# Shaping a minibinder against a TusA family sulfurtransferase

The surface covered by this binder included two helical stretches and a neighboring cysteine-proline loop, forming a nonpolar patch edged with charged side chains. It belonged to a sulfurtransferase TusA family protein from Devosiaceae.

Target sequence: MPLRWPAPAPPAPASASPTIPTPASASIGCWCLTTDPQTLDCRGLKCPLPVLKLEKRLDETASGAQFVVLATDPMARIDIPLHCRQHGHACTVSEADGVLRFAIVHA

Starting 90-residue minibinder: GSSSEEDEDNALVAAEAEKILAMAREDPEKYKGVMEVLEEALKQVAEKGLSYDEAFDLIVKLSKEKGLSDSMRLKIMVLFEHYYMKYFAQ

In the starting model, binder helix 4 lay across target C47, P48, M75 and I78, helix 1 covered target L49, L52, K53 and K56, and helix 3 reached target K46 and C47. All structures and binding outcomes described here were computed, and none was measured. Each candidate was made from the best design so far, and its mutations were kept only where stated.

## Helices 3 and 4 over the nonpolar patch

The D70P variant's predicted binding underperformed that of the starting design. Binder D70, in helix 4, had rested against target I78, and no reliable complex emerged with proline there. Proline lacks a backbone amide hydrogen and may have disturbed the helix, although losing aspartate could itself have mattered.

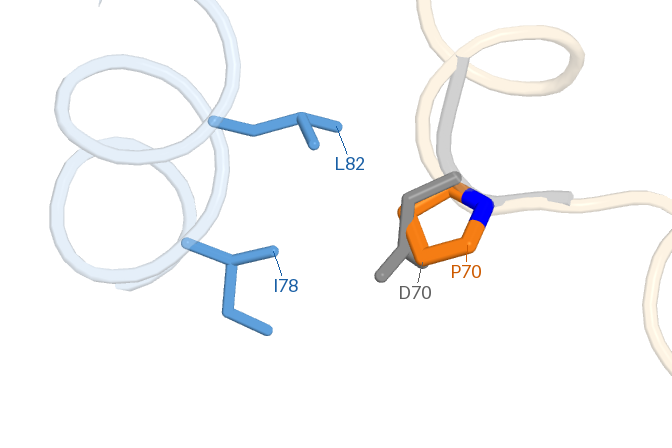
D70P near target I78 and L82, with the old side chain gray, the new one orange and target residues blue. Throughout, dashed lines are the polar contacts of just the one model drawn; the discussion ignores those that don't recur across predictions.

For the binder carrying N10Y+V78G, the modelled association was disfavored relative to the start. Binder N10, in helix 1, had no consistent partner, whereas V78, in helix 4, touched target P48. The variant could not be placed with confidence. Glycine removes a nonpolar side chain and tends to loosen helices, but its effect was not separated from that of N10Y.

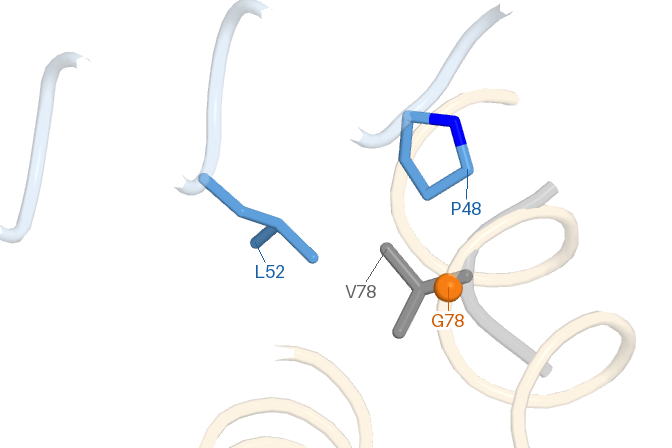
V78G beside target P48 and L52.

When introduced into the binder, D70K impaired predicted binding. The contact between binder D70 and target I78 gave way to an uncertain arrangement. Since both lysine and proline fared worse, aspartate's short, negative side chain may have suited this position near the helix's beginning.

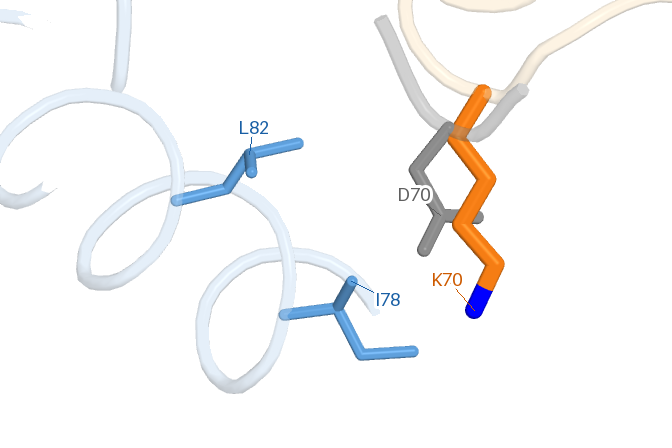
D70K with target I78 and L82.

For L50I+V78R, the computed verdict was strongly unfavorable. Binder L50 sat in a loop without lasting target contact, while V78 met target P48. No dependable pose resulted. A long, charged arginine plausibly fitted poorly against the proline ring, though L50I may have contributed.

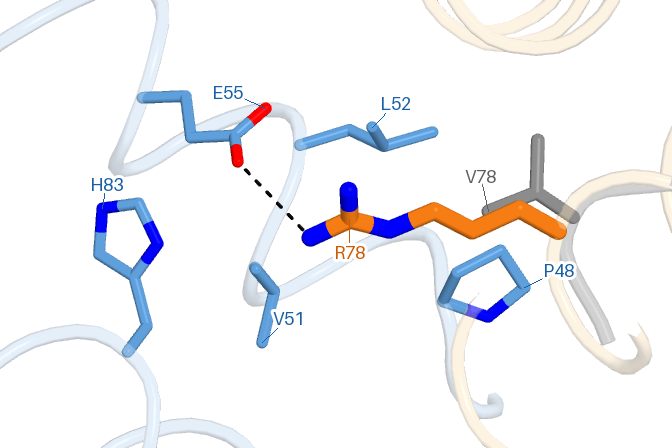
V78R among target P48, V51, L52, E55 and H83.

The R73E variant fell short of the starting design in predicted binding. Binder R73, in helix 4, had lain along target M75 and formed a salt bridge with target D79. The new complex was uncertain, but glutamate would be expected to replace that attraction with repulsion.

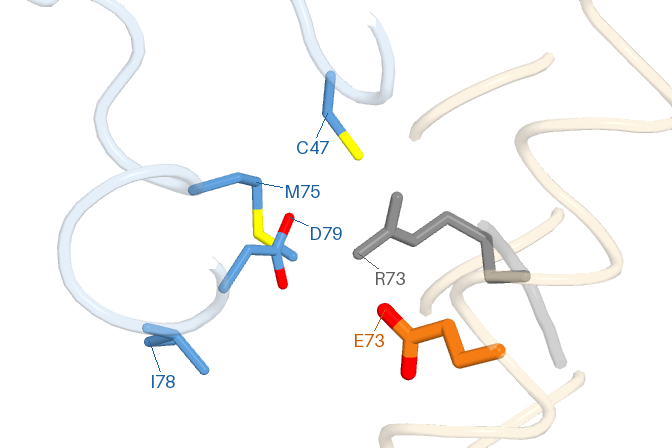
R73E near target C47, M75, I78 and D79.

With F56Y+D70M, the modelled association was heavily disfavored. Binder F56, in helix 3, had touched target C47, and binder D70 had touched target I78. Tyrosine added a hydroxyl at a nonpolar contact and methionine removed a charge. The variant had no convincing pose, and the loss could not be assigned to either mutation.

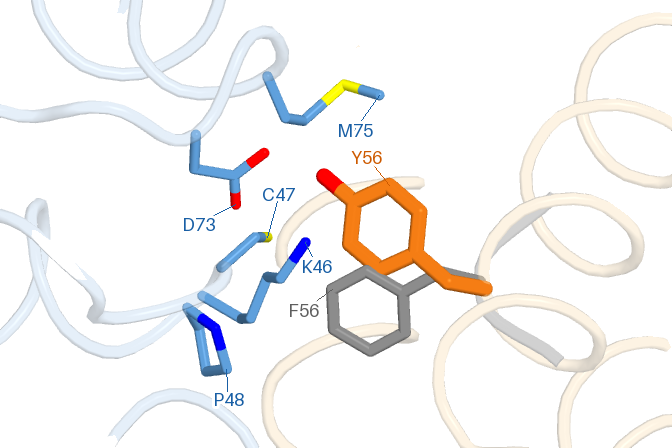
F56Y, laid onto the earlier design's pose, near target K46, C47, P48, D73 and M75.

## Helix 2 and the surroundings of the cysteine loop

Introducing V45Y improved predicted binding, and this candidate became the best design so far. Neither valine nor tyrosine at this helix 2 position made persistent contact with the target. The binder shifted, however, and its L12 gained contact with target L52. The benefit may have been indirect, since local contacts did not explain it.

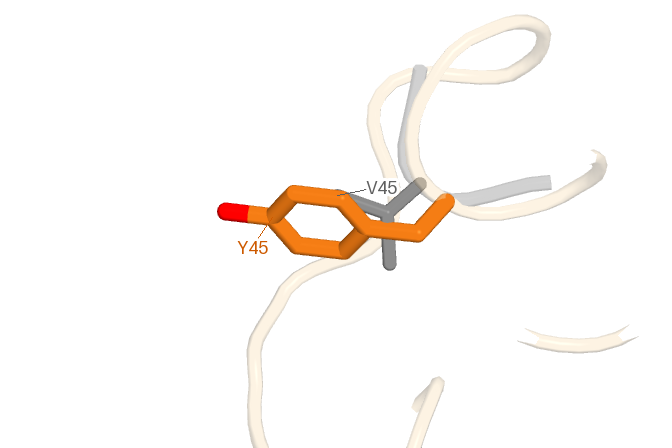
V45Y, with the old binder laid onto the new pose and no target residue close enough to draw.

The computed verdict on R73F was strongly unfavorable against the V45Y design. Binder R73 had engaged target M75 and D79, and its replacement left no trustworthy pose. Phenylalanine can pack against methionine but, like glutamate, cannot form a salt bridge with aspartate. Both substitutions thus suggested that the positive charge mattered.

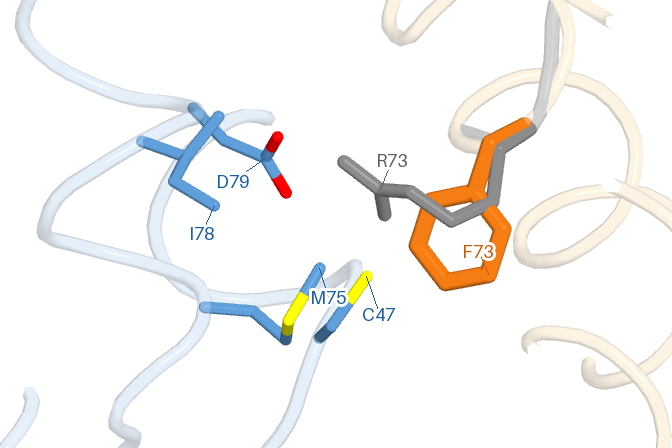
R73F, laid onto the earlier design's pose, beside target C47, M75, I78 and D79.

The F56L variant's predicted binding trailed that of the best design so far. Binder F56 had rested on target C47, which leucine only grazed. The smaller side chain probably left this space underfilled, and a new contact between binder L12 and target K53 apparently did not compensate.

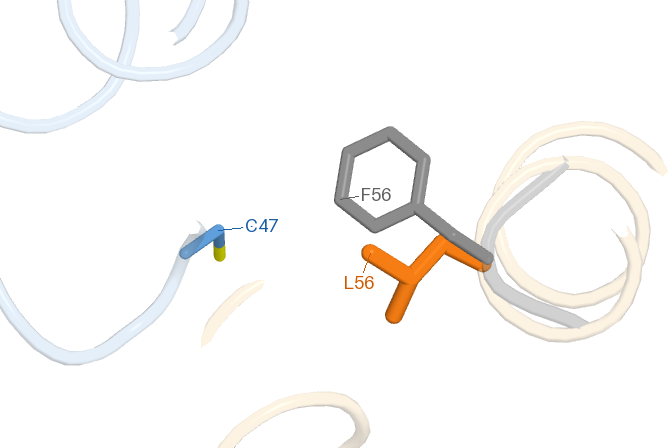
F56L beside target C47, with the old binder laid onto the new pose.

For the binder carrying L74F, the modelled association was favored, and the mutation was kept alongside V45Y. In the preceding model, binder L74 in helix 4 had touched target V51. Phenylalanine, in a shifted pose, reached target C47, P48, V51 and L52. Its broad ring likely filled the nonpolar space between loop and helix more completely.

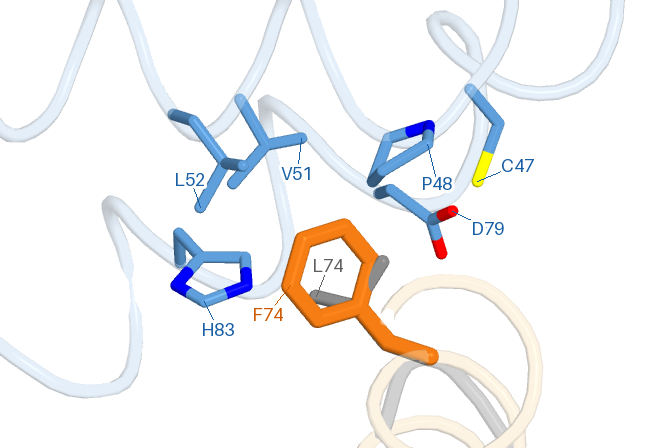
L74F among target C47, P48, V51, L52, D79 and H83, with the old binder laid onto the new pose.

## Helices 2 and 4 and the target's N-terminal segment

Introducing E39D+Y83F had essentially no effect on predicted binding. Neither binder E39, in helix 2, nor Y83, in helix 4, had held a steady contact. Afterward, D39 brushed target W5 and P6, F83 still had no partner, and a shift brought binder V13 against target L52. These conservative changes apparently added little overall.

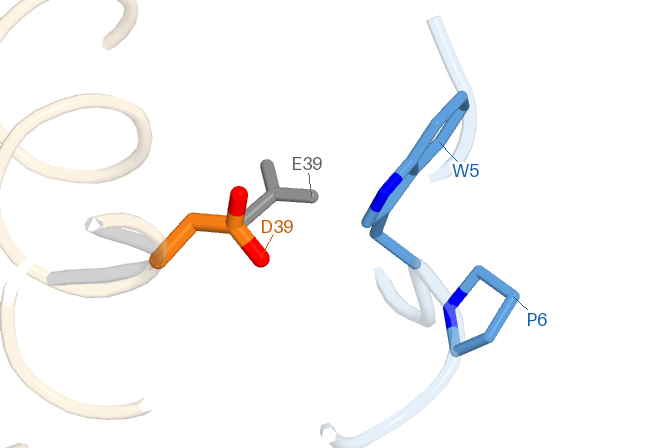
E39D near target W5 and P6, with the old binder laid onto the new pose.

For V78D, the computed verdict was sharply unfavorable. Binder V78 had covered target P48, and the aspartate variant could not be reliably positioned. Burying a carboxylate against proline would be costly. This single mutation supported what the paired glycine and arginine substitutions had suggested, that the site preferred a compact nonpolar side chain.

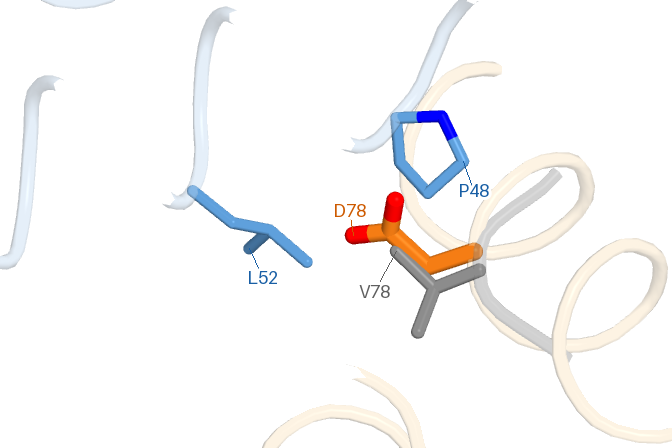
V78D, laid onto the earlier design's pose, near target P48 and L52.

The E81H+K86A variant outperformed the best design so far in predicted binding, and both helix 4 mutations were carried forward. Binder H81 kept glutamate's contact with target P48, while A86 met target P8 where lysine had lacked a partner. The pose shifted, bringing binder A14 against target P11, E18 against P10 and V13 against L52. Removing two charged side chains may have suited this proline-rich surface, but neither mutation was tested alone.

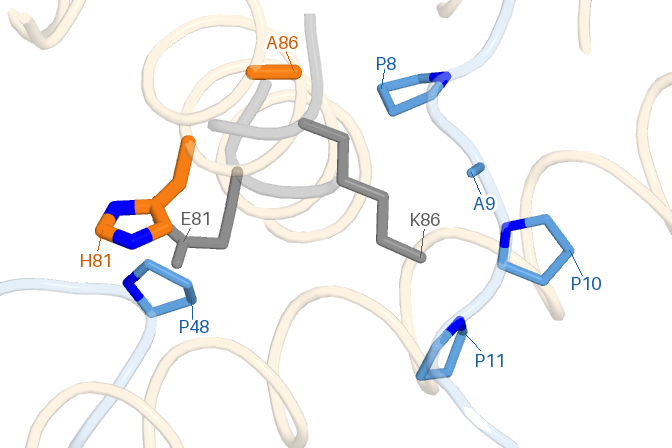
E81H+K86A with target P8, A9, P10, P11 and P48.

With S71E, the modelled association was on par with the best design so far, so serine stayed. Binder S71, in helix 4, had formed a hydrogen bond to target Q86. Glutamate preserved that bond and added packing against the same residue, suggesting that either polar side chain could serve.

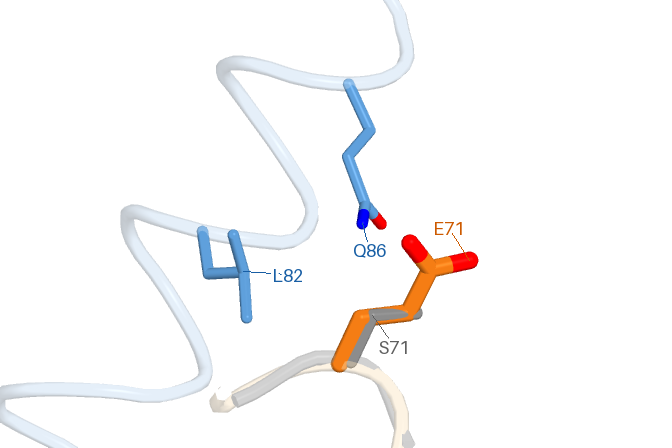
S71E beside target L82 and Q86.

When introduced into the binder, Y87M greatly impaired predicted binding. Binder Y87, in helix 4, had nestled against target W5, P6 and P8 and formed a hydrogen bond to the P6 backbone. Methionine held none of these contacts. As the pose moved, binder A14, E18 and E39 also lost target P11, P10 and L3, respectively. Tyrosine's ring and hydroxyl probably anchored this whole segment.

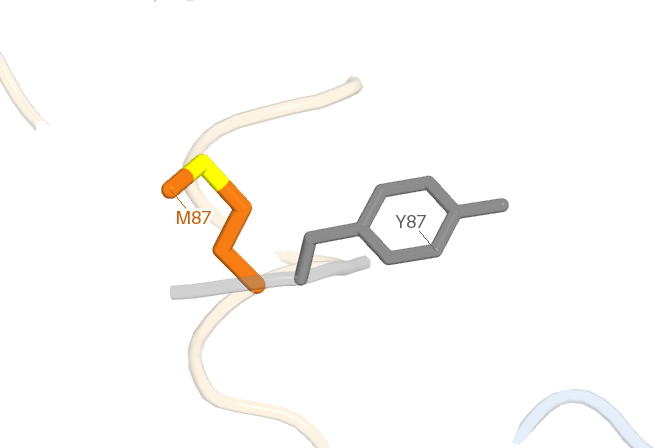
Y87M, with the old binder laid onto the new pose and no target residue near enough to draw.

## Helix 1 along the target helix

The computed verdict on L12W was strongly unfavorable. Binder L12 had leaned on target K56, and tryptophan touched both L52 and K56. The contacts alone did not explain the loss, although the bulky indole may have fitted awkwardly between the helices.

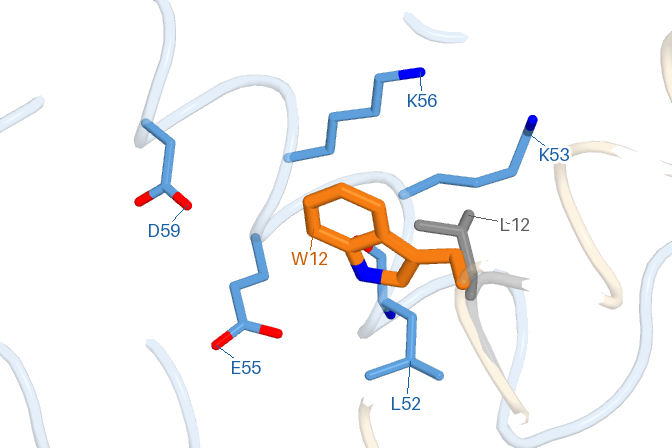
L12W near target L52, K53, E55, K56 and D59.

## The interface as a whole

The best design overall carried V45Y+L74F+E81H+K86A. Its predicted binding was far better than that of the start, and its interface was modelled with confidence.

Final sequence: GSSSEEDEDNALVAAEAEKILAMAREDPEKYKGVMEVLEEALKQYAEKGLSYDEAFDLIVKLSKEKGLSDSMRFKIMVLFHHYYMAYFAQ

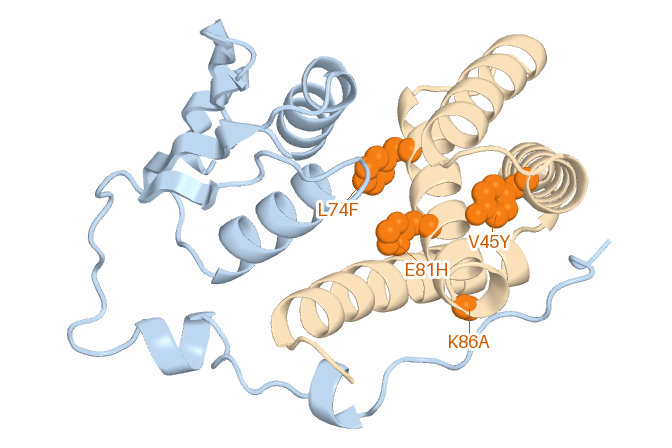
The final complex, with the target pale blue, the binder pale orange and side chains that differ from the start as orange spheres.

The predictions favored a nonpolar center over target C47, P48, V51 and L52, supplied by aromatic rings at binder positions 56 and 74 and a compact valine at 78. Beside it, they favored binder R73 paired with target D79, and aspartate at binder position 70. Salt bridges from binder E8, D9 and D53 to target lysines lined the rim, although these positions were never varied.

Along the target's proline-rich N-terminal segment, the models favored tyrosine at binder position 87. They also preferred H81 and A86 as a pair, and Y45 despite its lack of steady contact, while position 71 accepted serine or glutamate. The changes to avoid, by these predictions, were charge at 78, loss of the native charge at 70 or 73, a smaller side chain at 56, methionine at 87 and tryptophan at 12.